# Mutating a nanobody against a DUF6894 domain

The target is a DUF6894 domain-containing protein from Sphingomonadaceae.

Target sequence: MARYLLHLHNRTGHTRDDEGLDLPDVAAARDEAIRSIRSILSSEILEGQMDLDGRIDICGEDGETLAVVRFSEAVQLKAEA

Starting nanobody, numbered sequentially along the chain: QVQLVESGGGLVQAGASLRLSCAASGSFTGYSTTSRGWYRQAPGKQRELVAAINVRYGIPNYADSVKGRFTISRDRAKNMVYLQMNSLKPEDTAVYYCNFREITPSGDEDSWGQGTQVTVSS

A model of the two together, with the target as the first chain:
């Protein structure tokens, strides 16, 4: 278990995750970041918008960036044939 | 399991304000990718989103019909979500439901309150 900070960067700016989460490893932190992105995008779709210009930076408590998950990694867009 | 307790509904005249509150209690799954929100359902209509807020980042979103009039906020320490409703209109009349949404590996799961009636007379 380690504490991970999942900082959001999107078109409106940078939103720090000051509380963080205790998770088993970086892979679990990536899964949580993907779920966070899907939650954000799901709310935007209800308003008729989907802005994929964003990412979550997964950091340790020491400030080290351990992984980056871009919004485009969380969803698959399939065009109309 | 999460339990939701709603308060603040009532009968008011057009142009008035109301503030809805929703307290959450109980067991969580441990996932933190959650949203809290308010939905409403008028007689003969489907339940519709009014406002939602992302728990971790505090990012709100609103239905077009309430933008600029309603404000969703949260108090993460108290596990509370609020809906400030200003400039109320008769078309805002509905049962308002508090929502707690968890994203799990098997899909999205919703918890709902019992609903509180908001009636806006003209």
């Amino acid at each position: 278990m380690a504490r991970y900070l999942l900082h959001l960067h999107n078109r409106t700016g940078h939103t720090r995750d000051d509380e963080g989460l205790d998770l088993p490893d970086v892979a679990a932190a990536r899964d949580e970041a993907i779920r966070s992105i899907r939650s954000i995008l799901s709310s935007e779709i209800l308003e008729g918008q989907m802005d994929l210009d964003g990412r979550i930076d997964i950091c340790g408590e020491d400030g080290e960036t351990l992984a980056v998950v871009r919004f485009s990694e969380a969803v698959q867009l399939k065009a109309e044939a | 399991q999460v339990q939701l307790v709603e308060s603040g509904g009532g009968l008011v005249q057009a142009g008035a304000s109301l503030r809805l509150s929703c307290a959450a209690s109980g067991s969580f799954t441990g996932y933190s990718t959650t949203s809290r929100g308010w939905y409403r359902q008028a007689p003969g209509k489907q339940r519709e989103l009014v406002a939602a807020i992302n728990v971790r980042y505090g990012i709100p979103n609103y239905a077009d019909s309430v933008k600029g009039r309603f404000t969703i906020s949260r108090d993460r320490a108290k596990n509370m979500v609020y809906l400030q409703m200003n400039s109320l209109k008769p078309e805002d009349t509905a049962v308002y439901y508090c929502n707690f949404r968890e994203i799990t590996p098997s899909g999205d799961e919703d918890s709902w309150g019992q609903g509180t009636q908001v009636t806006v007379s003209s």

All structures and binding outcomes here come from computation, not measurement.

## 1. P105→D

P105, in the nanobody's CDR3, grazes the target's helical R35. With aspartate there, the mutant ranks about level with the parent sequence, which stays. D105 finds no steady partner, so its charge apparently goes unused despite the nearby arginine.

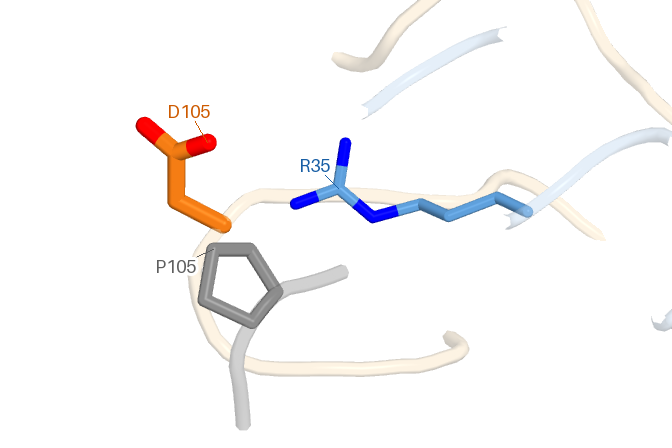
P105→D beside target R35, with the old side chain gray (overlaid on the new pose), the new one orange and the target blue. Each close-up shows one of several predicted models, with close polar atoms joined by dashes; the text follows the consensus of the predictions, so the two can differ.

## 2. S32→A

S32 in CDR1 hydrogen-bonds to target E32 through both side chain and backbone. Alanine leaves predicted binding essentially unchanged and is not adopted. The mutant cannot be placed reliably, so its contacts are uncertain, but the hydroxyl seems dispensable in this background.

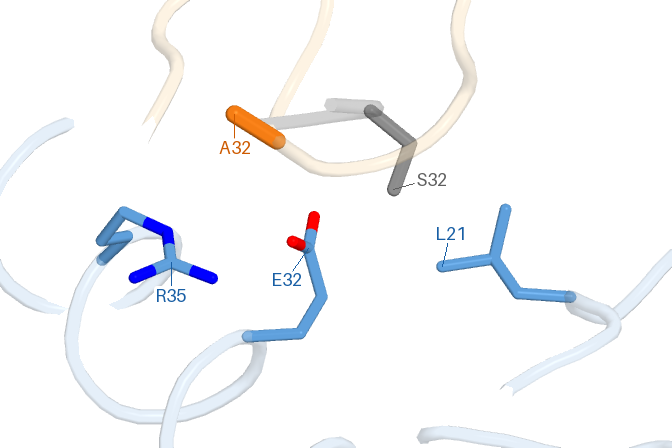
S32→A with target L21, E32 and R35.

## 3. Y57→V

Y57 in CDR2 lies against target L8, T15, I40 and I56 and hydrogen-bonds to the backbone of L6. The valine mutant is a poorer predicted binder. Its placement is uncertain, but valine is probably too short to fill this largely hydrophobic site and has no hydroxyl to offer.

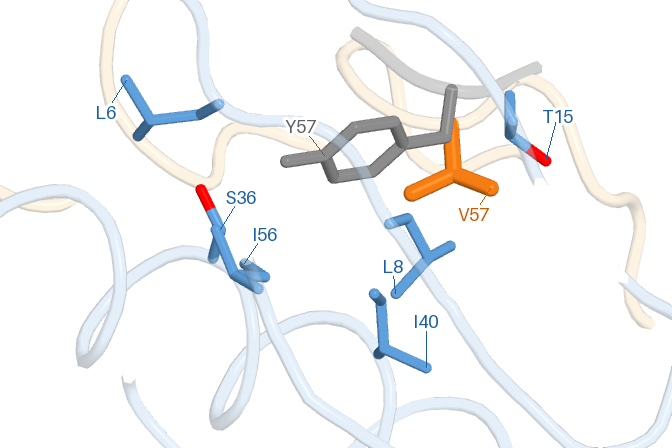
Y57→V overlaid on the parent pose, with target L6, L8, I40 and I56.

## 4. T33→P + E109→Y

T33 in CDR1 brushes target E32, R35 and S36, while E109 in CDR3 has no lasting contact. This pair scores below the parent sequence, and no dependable pose emerges. Proline could distort CDR1, though the tyrosine may share the blame.

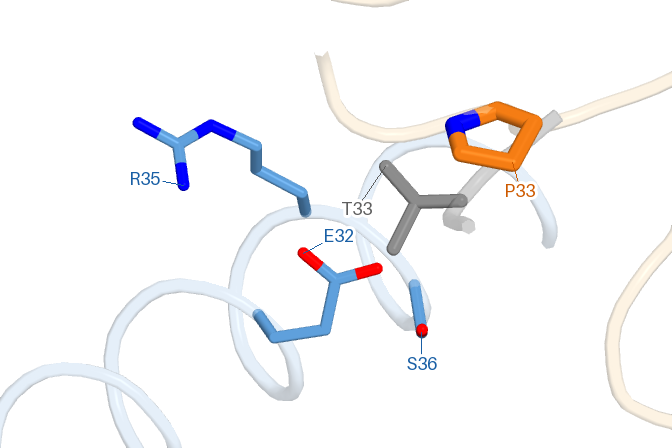
T33→P overlaid on the parent pose, with target E32, R35 and S36.

## 5. T33→S + R56→K

T33 sits lightly on the target helix. R56 in CDR2 forms salt bridges with target D17 and E32 and a hydrogen bond with S36. The mutant is expected to be a much stronger binder and becomes the parent sequence.

K56 retains only the packing and salt bridge with D17, S33 now also brushes target S39, and the backbone of binder Y62 gains a hydrogen bond to target E47. Smaller side chains may let the loops settle better, but neither mutation is tested alone.

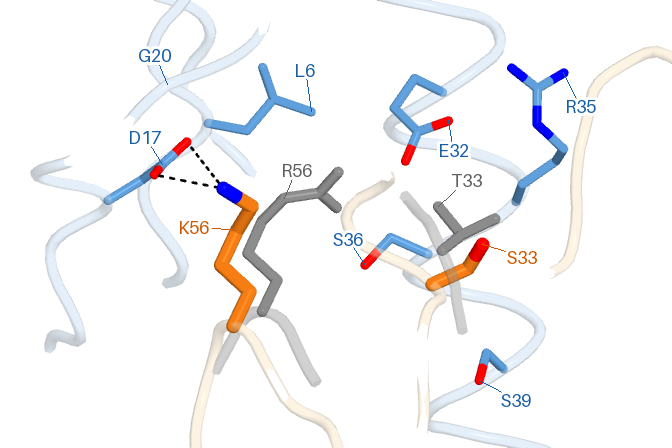
T33→S + R56→K with target D17, E32, R35, S36 and S39.

## 6. N61→D + P105→S

N61 in CDR2 hydrogen-bonds to target S43 and rests against S43 and E47; P105 now leans on target R35. Together the mutations are predicted to weaken binding.

D61 loses the hydrogen bond and lies against target S43 and E44, while S105 hardly reaches R35. CDR2 gains some packing, but CDR1 loses contacts with target E32. A carboxylate beside the target's E44 and E47 is a plausible liability.

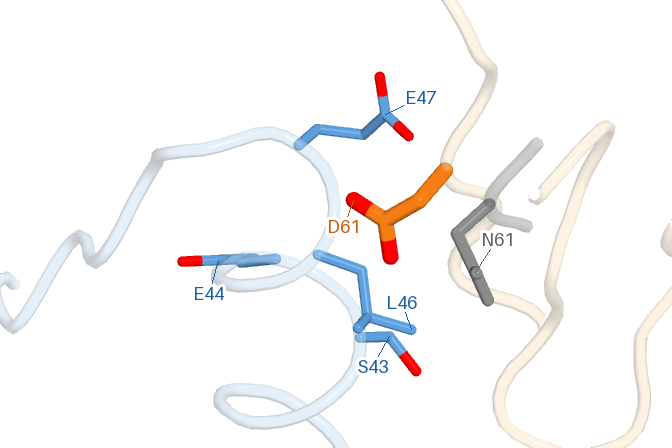
N61→D with target S43, E44 and E47.

## 7. G30→L + S32→F

In CDR1, G30 skims target L21, and S32 contacts target E32, including through a backbone hydrogen bond. The double mutant ranks lower.

L30 still only skims L21, whereas F32 spreads across target L6, D17, G20, L21 and E32, with backbone hydrogen bonds to E32 and S36. The added contacts do not explain the result; crowding of acidic groups or loss of the glycine might.

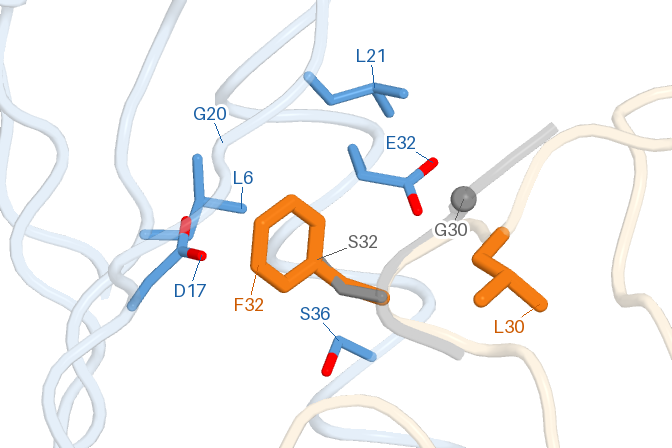
G30→L + S32→F with target L6, D17, L21 and E32.

## 8. G30→R + P105→L

G30 has only its glancing contact with target L21, and P105 rests on target R35. The mutant scores far below the parent sequence. With no trustworthy pose, the cause is unclear, though both mutations replace residues that commonly shape loops.

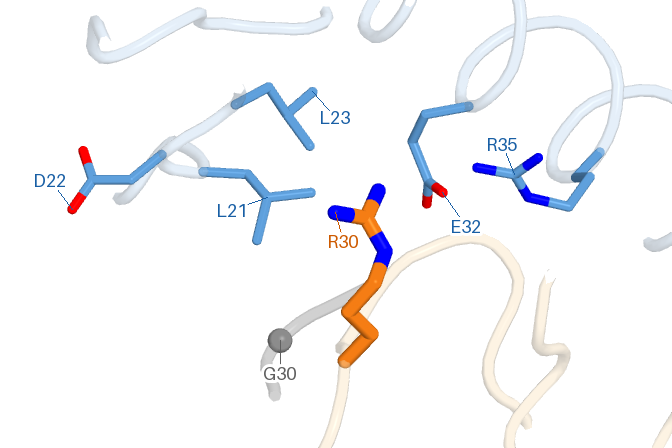
G30→R overlaid on the parent pose, with target L21, D22, E32 and R35.

## 9. G30→S

Here the glycine near target L21 changes alone. Even serine gives a far poorer predicted binder, with no settled pose. Since G30 contributes so little contact, CDR1 probably needs a backbone conformation that glycine allows, which could also account for the leucine and arginine mutants.

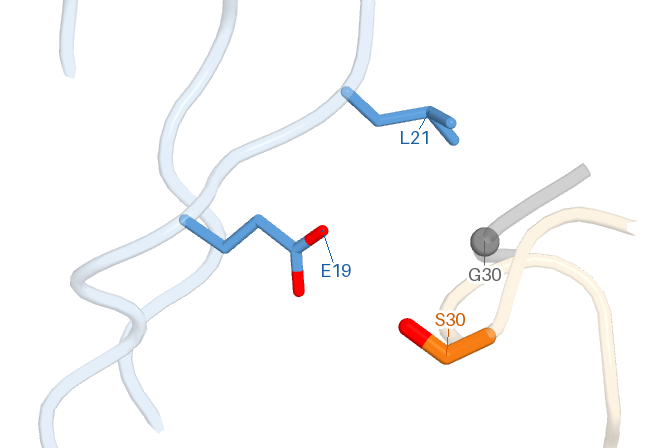
G30→S overlaid on the parent pose, with target E19 and L21.

## 10. I59→L + P60→T + I103→F

In CDR2, I59 contacts target I40 and P60 grazes target E47; in CDR3, I103 lies on target R35. The triple mutant ranks higher and is carried forward.

L59 reaches both L8 and I40, T60 has no stable contact, and F103 covers R35, R38 and S39. Framework L49 also meets target L46. An aromatic ring suits the long arginine side chains, and leucine suits the hydrophobic patch, but their contributions cannot be separated.

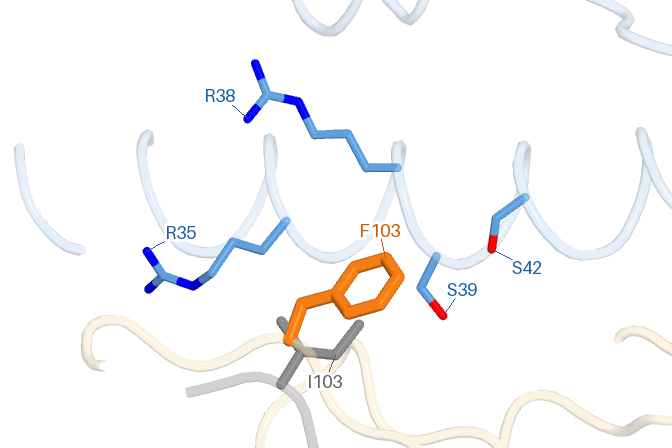
I103→F with target R35, R38 and S39.

## 11. S33→Y + S35→Q + Y57→W

S33 now rests on target R35 and makes a backbone hydrogen bond to S39. Binder S35 brushes target S39 and S43, and Y57 occupies its site beside target L8 and I40. This combination is expected to be a much weaker binder.

W57 keeps the bond to target L6 and touches more surface, but Y33 merely leans on S39 and Q35 has no steady partner. Binder Y31, S32 and L49 all lose contacts, suggesting that the added bulk shifts the nanobody out of position.

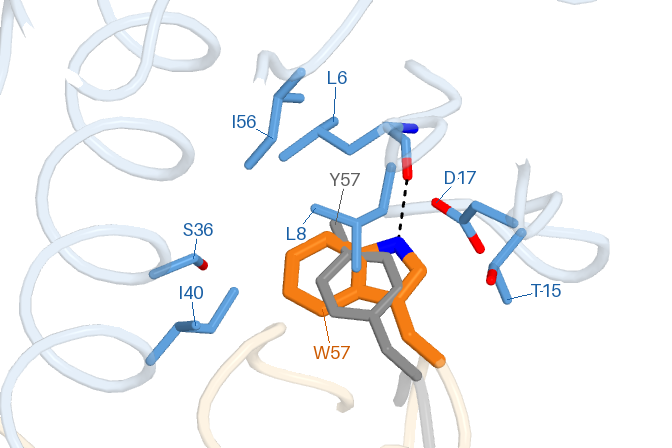
Y57→W with target L6, L8, T15, I40 and I56.

## 12. Y31→L + T104→D

Y31 in CDR1 lies against target L21 and E32, while T104 in CDR3 just reaches target R35. The mutant ranks far lower. Its pose is unreliable, leaving no contacts to explain the drop or assign it to either mutation.

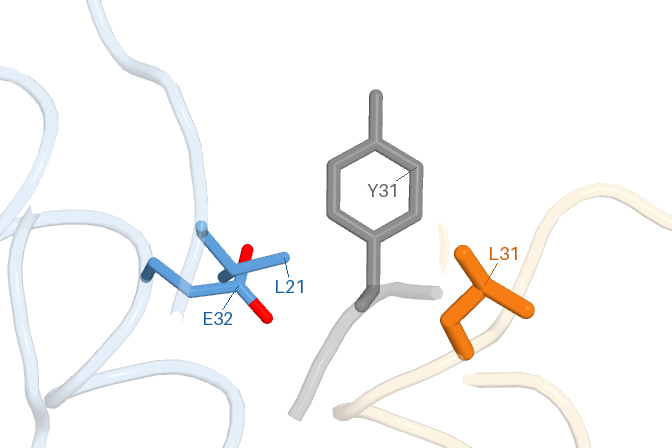
Y31→L with target L21 and E32.

## 13. G30→R + T104→V + P105→N

G30 grazes target L21; T104 brushes target R35, and P105 sits against it. Replacing all three is predicted to weaken binding greatly, and the complex is poorly defined. Losing G30 may be enough, given the serine result.

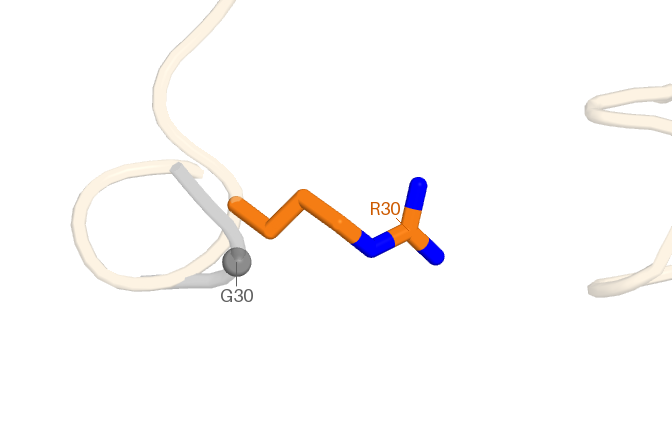
G30→R overlaid on the parent pose, with no target residue close enough to draw.

## 14. S33→K + N61→Q

S33 fits against target R35 and S39, while N61 contacts target S43 and now hydrogen-bonds to E47. The pair scores far below the parent sequence, without a convincing pose. Lysine could be repelled by R35, and glutamine may be too long to preserve the bond to E47.

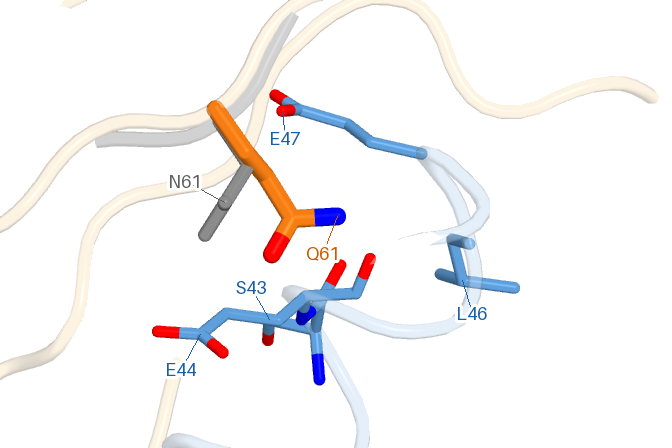
N61→Q overlaid on the parent pose, with target S43, E44 and E47.

## 15. Y31→L + Y57→F + L59→I

Y31 contacts target L21 and E32, Y57 bonds to the backbone of target L6, and L59 covers target L8 and I40. The result is a much poorer predicted binder.

L31 loses L21, I59 keeps both partners, and S33 gains a backbone bond to target S36. F57 fills the hydrophobic site but cannot make the L6 hydrogen bond. That loss is a reasonable suspect, although Y31→L has now appeared in two much lower-ranking mutants.

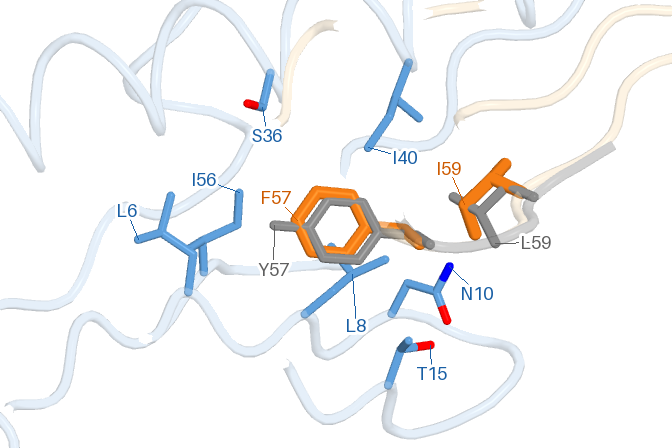
Y57→F + L59→I with target L6, L8, T15 and I40.

## 16. Y31→G

This mutation strips away the ring lying on target L21 and E32. It is predicted to strengthen binding, and the mutant becomes the parent sequence.

G31 scarcely touches E32, but R101 in CDR3 gains a hydrogen bond to target S42. A second glycine may let CDR1 relax and the nanobody seat better, a freedom leucine would not provide.

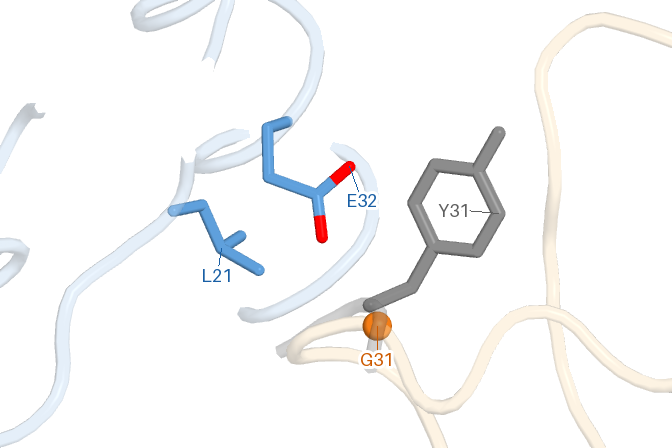
Y31→G with target L21 and E32.

## 17. P105→L

P105, still against target R35, is the only change. The mutant is expected to be a far weaker binder, so proline stays.

L105 keeps that contact and S32 gains a hydrogen bond to target S36, but F103 leaves R35 and R101 loses its bond to target S43. Leucine probably disturbs the neighboring CDR3 residues. Aspartate was tolerated before F103 arrived, so the cost may depend on both the replacement and its surroundings.

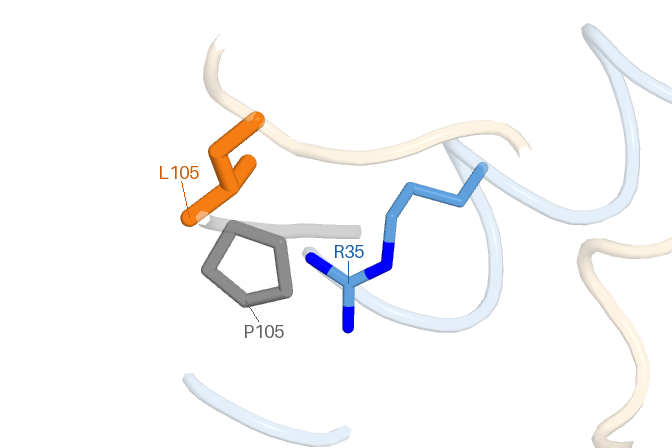
P105→L beside target R35, with the old binder overlaid on the new pose.

## What the predictions favor

The best design is mutant 16, carrying Y31→G + T33→S + R56→K + I59→L + P60→T + I103→F. It ranks far above the starting nanobody and has a confidently modelled interface.

Final sequence: QVQLVESGGGLVQAGASLRLSCAASGSFTGGSSTSRGWYRQAPGKQRELVAAINVKYGLTNYADSVKGRFTISRDRAKNMVYLQMNSLKPEDTAVYYCNFREFTPSGDEDSWGQGTQVTVSS

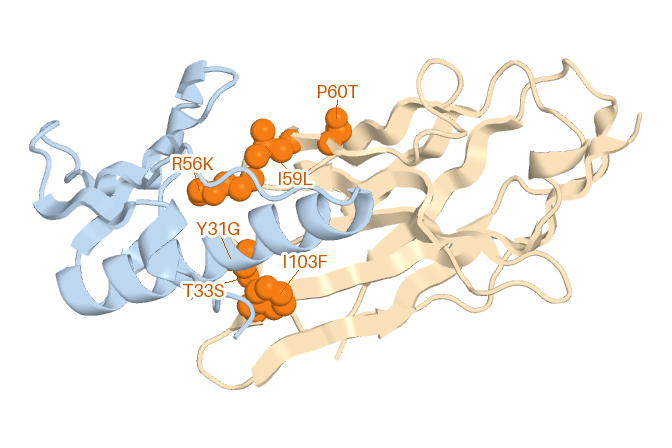
The final complex, with the target pale blue, the nanobody pale orange and the mutated side chains as orange spheres.

The predictions favor tyrosine at binder position 57, covering target L8, T15 and I40 while bonding to the L6 backbone, with leucine beside it at 59. They also favor a compact, flexible CDR1: glycines at 30 and 31, then small residues at 32 and 33 whose backbones bond to target E32, S36 and S39.

Along the target helix, the preferred arrangement has aromatic F103 over R35 and R38, P105 against R35, R101 bonding to S42 and S43, neutral N61 bonding to E47, and L49 on L46. Basic binder residues meet the target's acids: K56 with D17, K67 with E47 and R76 with E19. The framework contacts and R101 are never tested by mutation.

The clearest things to avoid are replacing G30, shrinking Y57 and putting leucine at 105. Bulk at 32 or 33 and acid at 61 also look unfavorable, though only in combination with other mutations. Extra contact alone does not reliably improve predicted binding to this target.